# Substitutions in a nanobody against a Halioglobus HTH HARE-type protein

The site on this HTH HARE-type domain-containing protein from Halioglobus mixes helix, strand and loop, with hydrophobic side chains lying among charged groups and polar backbone. A binder must cover the oily surface while compensating any polar group it strips of water. Every structure and outcome here is computed, and none is measured.

Target sequence: MNHPLLTVTDKVMNMIRSMVCLAMRVAHRRGATSDEIADFLSDWAPDSPGVYHTGLIERALEDLMSEGKVFQAGARWYLAGAVR

Starting nanobody: QVQLQESGGGLEQPGGSLRLSCATSGVLSNLNNVGWYRQAPGKQRELVATFMSGGRIKYADFVEGRFTISRDNAKNTVYLQMNGLRPEDTAVYYCHAAILDEDAGYFLVYWGQGTQVTVSS

The two are predicted to dock like this:
């Protein structure tokens, strides 16, 4: 974790996590599968083929769940709503 | 609404053990997620361990087999057995529950007040 090259990889994953959150707010407010999110983001960025494949989307969703920002029910992922 | 009350935190030595408890006011099987997050000073809240829908259990990678989540449905209580404690486990540990609101299309998330775990260096 001490080299600048590692931060470039982390920056790409930070971008993907942000784009997943955006996709869920804009197009998948009522939840989405990882495939649906991947398809939406791939259509959004046609000049970046392969960046938003389902495997990376699933990793981003797991990271977001670890942060408490999304949760899963069955195959569908949902944003965390109002917090008490 | 779901009320969550944690207990069992305290001060321990490295390598020691603690057992956290979370009493819930709701029926555990009605919760989509119920488990534990933690937050150390200056860091983001992070998942430690949780029951998920269908009874699956997820642990954070840093747990490395040292912690075990369990539950007693008759008592509506979730537990976290913490063994092999390290100074980096020092944090406030929060019980959390999440329920899917299908009409709204998002999870309703509830947090307890937290219980402090301190592992001396």
């Amino acid at each position: 974790m001490n080299h600048p090259l590692l931060t470039v990889t982390d920056k790409v994953m930070n971008m993907i996590r942000s784009m997943v959150c955006l996709a869920m707010r804009v197009a998948h407010r009522r939840g989405a599968t990882s495939d649906e999110i991947a398809d939406f983001l791939s259509d959004w960025a046609p000049d970046s083929p392969g960046v938003y494949h389902t495997g990376l989307i699933e990793r981003a969703l797991e990271d977001l769940m670890s942060e408490g920002k999304v949760f899963q029910a069955g195959a569908r992922w949902y944003l965390a709503g109002a917090v008490r | 609404q779901v009320q969550l009350q944690e207990s069992g935190g305290g001060l321990e030595q490295p390598g020691g053990s603690l057992r956290l408890s979370c009493a819930t006011s709701g029926v555990l099987s009605n919760l989509n997620n119920v488990g534990w997050y933690r937050q150390a000073p200056g860091k983001q809240r992070e998942l430690v361990a949780t029951f998920m829908s269908g009874g699956r259990i997820k642990y954070a990678d840093f747990v490395e087999g040292r912690f075990t989540i369990s539950r007693d449905n008759a008592k509506n209580t979730v537990y976290l057995q913490m063994n092999g404690l390290r100074p980096e486990d020092t944090a406030v540990y929060y019980c959390h529950a999440a329920i899917l609101d299908e009409d709204a299309g998002y999870f309703l998330v509830y947090w307890g007040q937290g219980t402090q775990v301190t592992v001396s260096s």

Numbering runs sequentially along each chain and follows no antibody scheme. Each step is compared with the parent, the best design so far, and substitutions are always in the binder.

Step 1. Y to F at position 110 removes the hydroxyl from a CDR3 residue that rests against target R84. Were the binder to take on this substitution, predicted binding would be about the same. F110 has no steady target contact, so the R84 contact seems dispensable. The parent stays.

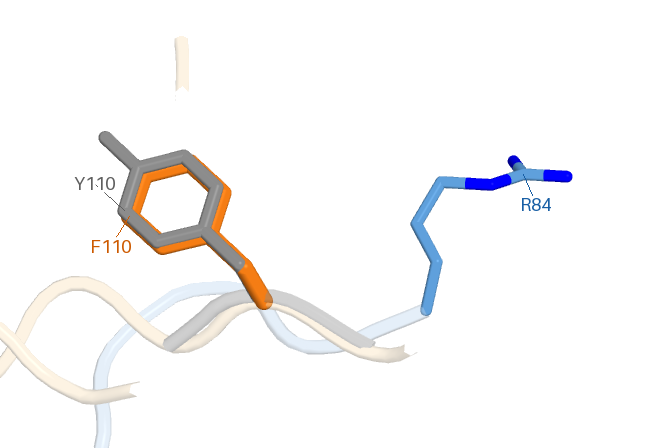
Y to F at position 110 near target R84, with the old side chain gray, the new one orange and target residues blue. Throughout, dashed lines are the polar contacts of just the one model drawn; the description keeps to bonds found in a majority of the models.

Step 2. N to Y at position 33 enlarges a CDR1 residue that only grazes target F71 and Q72. As a result, predicted affinity increases. Y33 lies against target M65 and F71 and hydrogen-bonds to the Q72 backbone. Tyrosine probably suits this spot because its ring covers hydrophobic surface while its hydroxyl can serve a polar partner. This design becomes the parent.

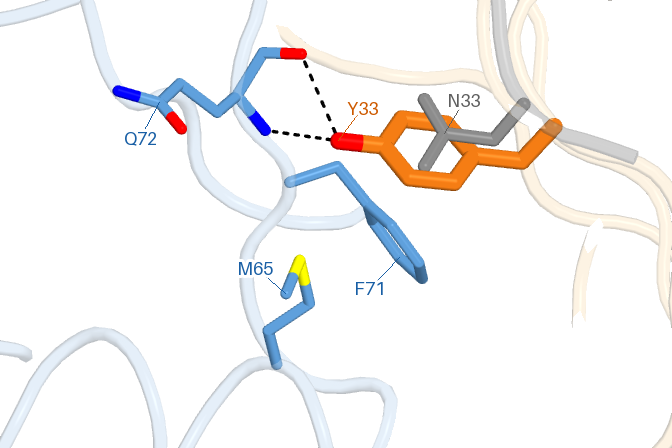
N to Y at position 33, with target M65, F71 and Q72.

Step 3. V to N at position 109 puts an amide in CDR3 where valine touches target F71 and A80. The substitution boosts predicted affinity. N109 hydrogen-bonds to the target's G68 backbone and pairs main chain to main chain with G81. Binder F107 also gains target A73 and A80, and binder Y110 reaches target V83. The new bonds may seat the whole loop better. N109 is carried forward.

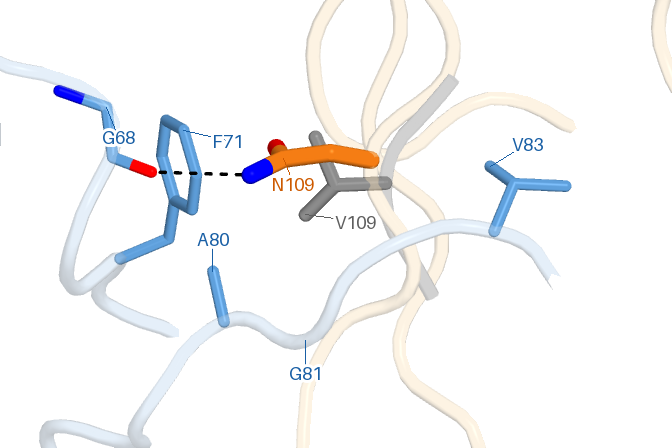
V to N at position 109, with target G68, F71, A80, G81 and V83.

Step 4. E to N at position 102 comes with N to T at position 109. E102 brushes target R30, while N109 bonds to target G68 and G81. With both in place, the modelled binder underperforms the parent. The N102 backbone bonds to R30, and T109 trades the asparagine's bonds for contact with target F71 and A80 and a backbone bond to R84. That valine-like arrangement may explain the loss, though neither substitution is tested alone. Both are dropped.

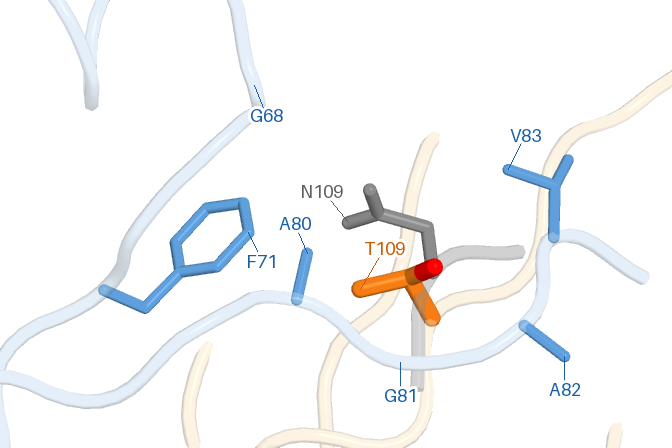
N to T at position 109, with target G68, F71, A80, G81, A82 and V83.

Step 5. L to N at position 108 replaces a CDR3 leucine that scarcely reaches target G81. Adopting it would leave predicted binding essentially unchanged. N108 meets target V83, while binder Y37 loses target S66, perhaps an even trade. The parent stays.

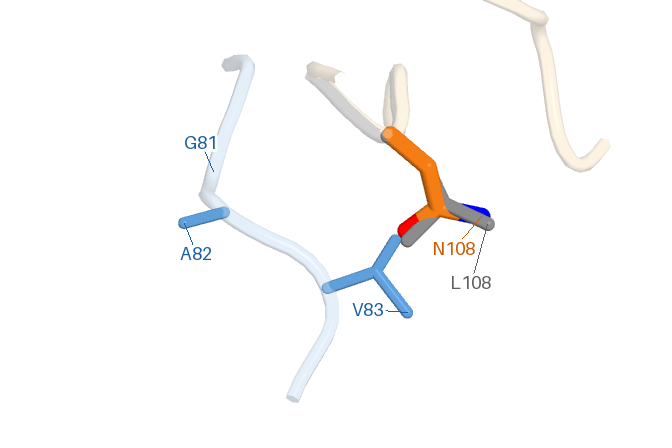
L to N at position 108, with target G81, A82 and V83.

Step 6. N to S at position 30 shortens a CDR1 residue with no steady target contact. Predicted affinity holds. S30 also stays clear of the target, which probably explains the indifference. The parent is kept.

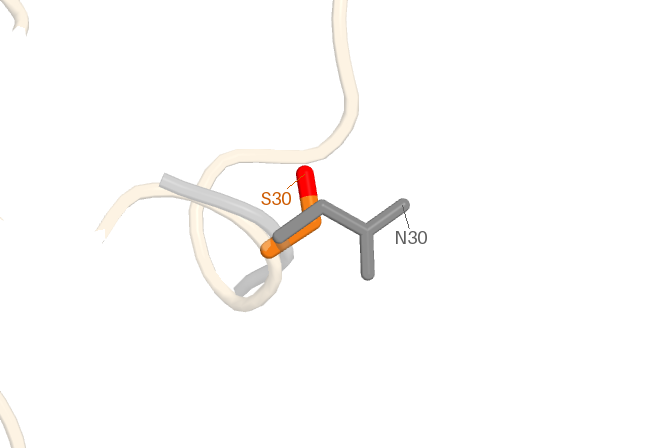
N to S at position 30, with no target residue near enough to draw.

Step 7. N to D at position 32 adds a charge at another CDR1 position lacking a lasting target contact. The substitution spares predicted affinity. D32 finds no partner, and binder F107 slips off target A73 at no evident cost. The parent is unchanged.

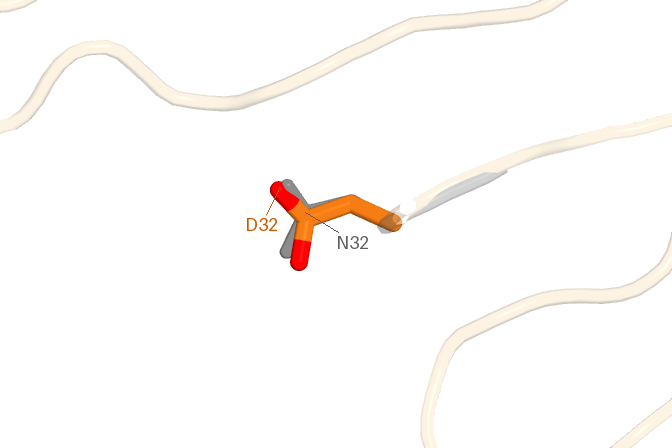
N to D at position 32, with no target residue near enough to draw.

Step 8. Y to H at position 33 accompanies I to P at position 57 in CDR2. Y33 touches target M65, F71 and Q72, while I57 has no steady partner. With these in place, the binder is predicted to fall behind the parent. H33 keeps F71 and the Q72 bond but loses M65, and binder N109 loses its bond to target G81. The smaller ring could be responsible, but so could proline, which constrains the backbone even without touching the target. Neither is kept.

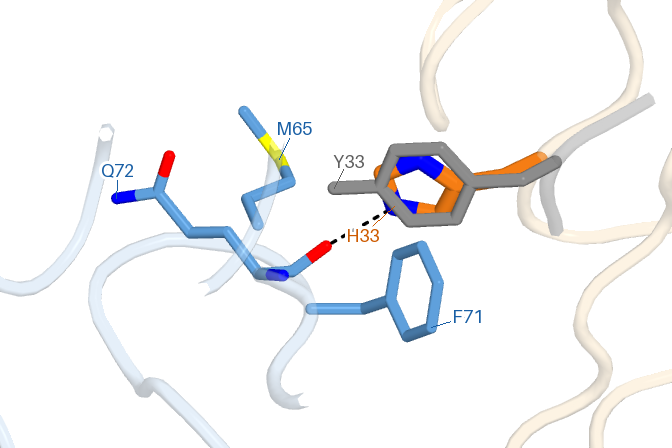
Y to H at position 33, with target M65, F71 and Q72.

Step 9. F to I at position 107 replaces a CDR3 ring that touches target F71, Q72, A73, Y78 and A80, while its backbone bonds to L79 and G81. Were the binder to take this on, the result would be a large predicted loss of binding. I107 retains only F71 and Y78, and binder N109 loses its bond to target G68. Hydrophobicity alone seems insufficient, as a branched side chain cannot spread across these strands like a flat ring. The parent stays.

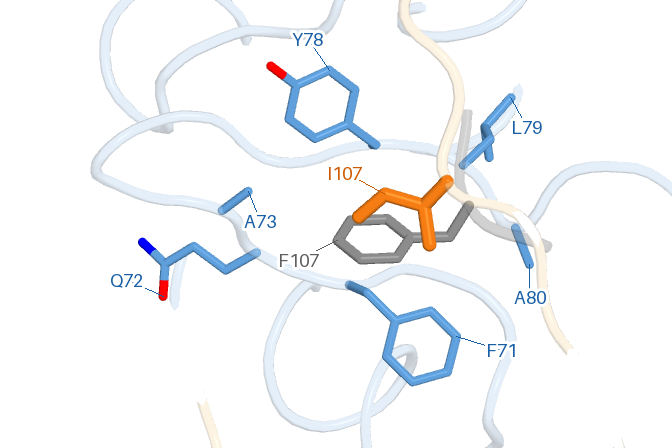
F to I at position 107, with target F71, Q72, A73, Y78, L79 and A80.

Step 10. D to T at position 103 removes the charge from a CDR3 residue whose backbone bonds to target R30. Computed affinity stays about level. T103 only skims R30, suggesting that neither the bond nor the charge matters much. The parent is retained.

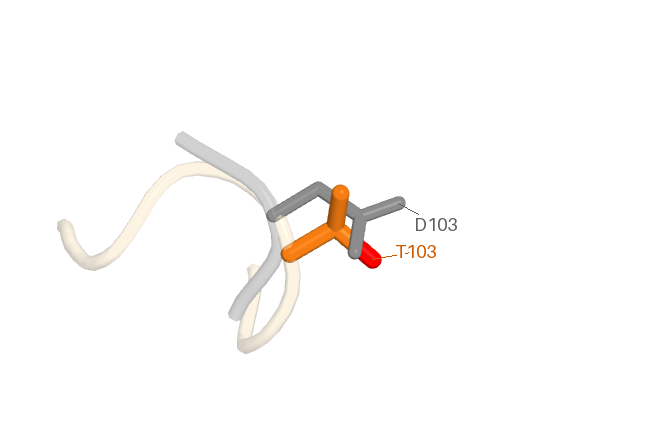
D to T at position 103, with no target residue near enough to draw.

Step 11. L to R at position 100 joins F to I at position 107. L100, in CDR3, leans on target Y78, and F107 spans the target's strands. The pair severely compromises predicted affinity. R100 hardly reaches Y78, I107 keeps only Y78, and binder N109 loses its bonds to target G68 and G81. Isoleucine alone causes a large loss in step 9, so arginine's share is unknown. Both are discarded.

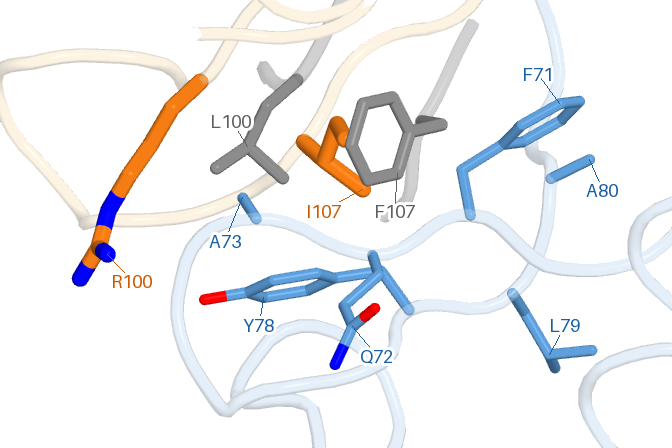
L to R at position 100 and F to I at position 107, with target F71, Q72, A73, Y78, L79 and A80.

Step 12. G to S at position 105 is paired with L to N at position 108. G105, in CDR3, lightly brushes target R29, R30, G31 and Y78, and L108 grazes target G81. With both in place, the modelled binder outbinds the parent. S105 settles against R30, and N108 touches target V83 and bonds to the R84 backbone. Between them, binder Y106 gains target A80 and bonds to the G81 and A82 backbone. Since N108 alone is neutral, serine, less flexible than glycine, may steady the loop by itself or together with N108. Both enter the parent.

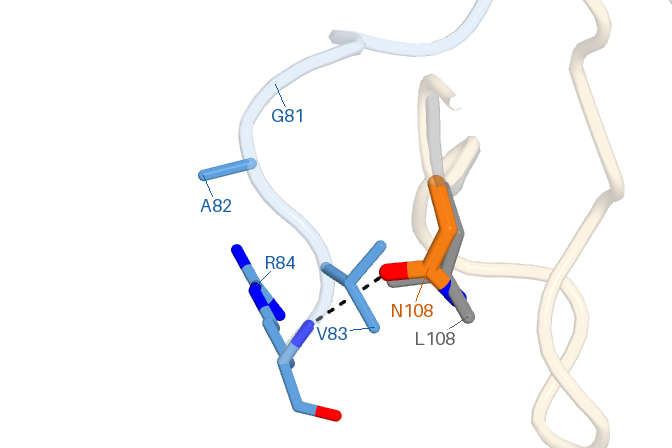
L to N at position 108, with target G81, A82, V83 and R84.

Step 13. F to Y at position 107 comes with Y to Q at position 110. F107 lies across the target's strands, and Y110 touches target V83. As a result of the pair, predicted affinity decreases sharply. The binder shifts its pose, Y107 keeps only target F71 and Y78, and Q110 has no steady partner. The added hydroxyl may not fit, but the substitutions cannot be judged separately. The parent stays.

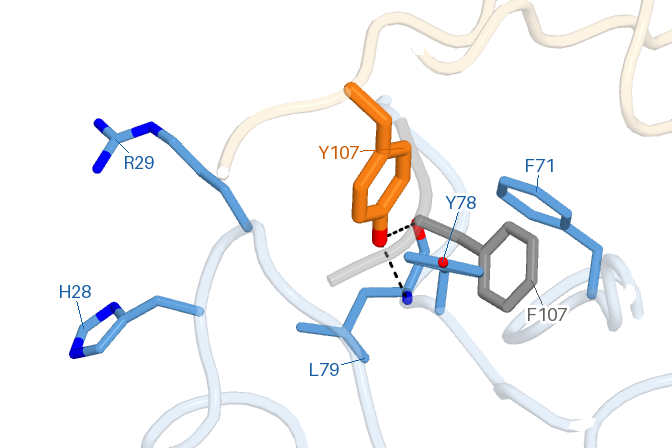
F to Y at position 107, with the old binder laid onto the new pose and target H28, R29, F71, Y78 and L79 drawn.

Step 14. F to V at position 107 puts a small branched side chain where the ring spans target F71, Q72, A73, Y78 and A80. The substitution greatly weakens predicted affinity. V107 keeps F71, Y78 and the backbone bond to target G81, but loses the rest. Like isoleucine, it probably covers too little surface. It is dropped.

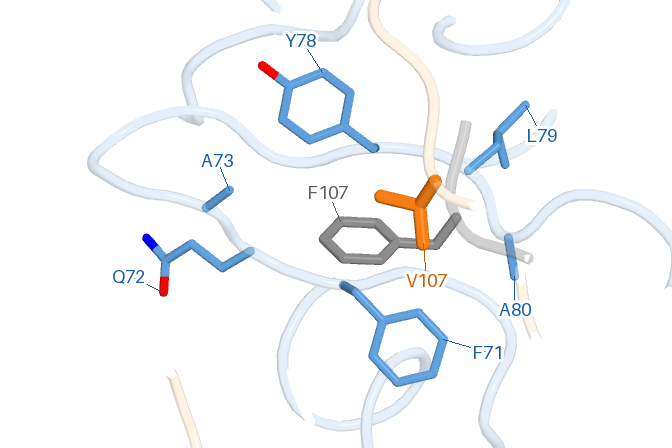
F to V at position 107, with target F71, Q72, A73, Y78, L79 and A80.

Step 15. Y to D at position 110 exchanges the ring beside target V83 for a carboxylate. With it in place, the binder is expected to underperform the parent. D110 makes no lasting contact, binder N108 loses V83, and binder Y106 loses target R84 and its bond to A82. Since phenylalanine is tolerated in an earlier parent, a ring here may support the neighboring residues in a way a small charged group cannot. The parent stays.

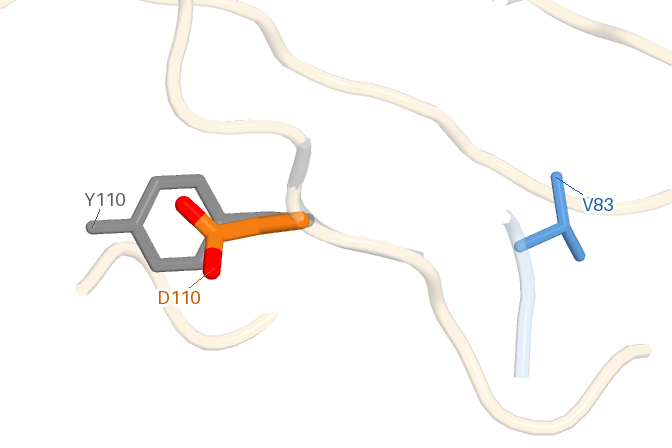
Y to D at position 110, with target V83.

Step 16. Y to Q at position 33 accompanies K to L at position 58 in CDR2. Both old residues touch target M65, and Y33 also engages target F71 and Q72. Were the binder to take on both, predicted binding would fall steeply. Q33 retains only F71, and L58 scarcely meets M65. Uncovering that methionine from both positions is a plausible cause, though the blame cannot be divided. Neither is kept.

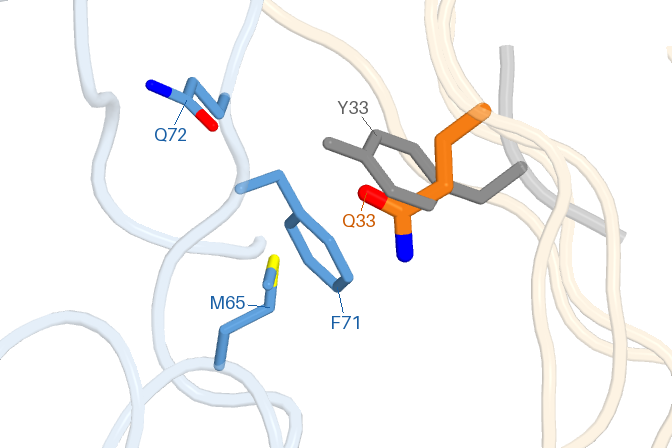
Y to Q at position 33, with target M65, F71 and Q72.

The best design is the one from step 12, carrying Y33, S105, N108 and N109. It is predicted to bind far better than the start, with a confidently modelled interface.

Final sequence: QVQLQESGGGLEQPGGSLRLSCATSGVLSNLNYVGWYRQAPGKQRELVATFMSGGRIKYADFVEGRFTISRDNAKNTVYLQMNGLRPEDTAVYYCHAAILDEDASYFNNYWGQGTQVTVSS

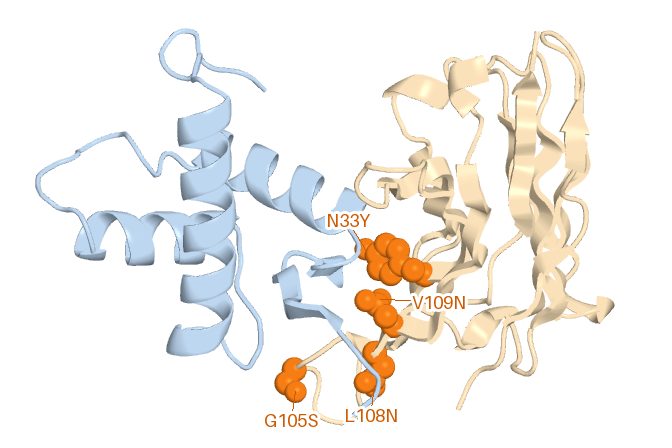
The final complex, with the target pale blue, the binder pale orange and side chains that differ from the start as orange spheres.

The predictions favor aromatic cover for the target's hydrophobic surface: phenylalanine at binder position 107 across target F71 to A80, and tyrosine at binder position 33 over target M65 and F71. Around the target's loops they favor small polar residues, with binder N109 bonding to target G68 and G81, and binder S105 and N108 taken together, flanking Y106. Binder Y37, L47, H96 and A98 also line the interface but are untested, while binder positions 30, 32 and 103 tolerate the substitutions tried. The predictions argue against branched aliphatic residues at binder position 107 and aspartate in place of the ring at 110, and, less certainly, against giving up Y33 or N109.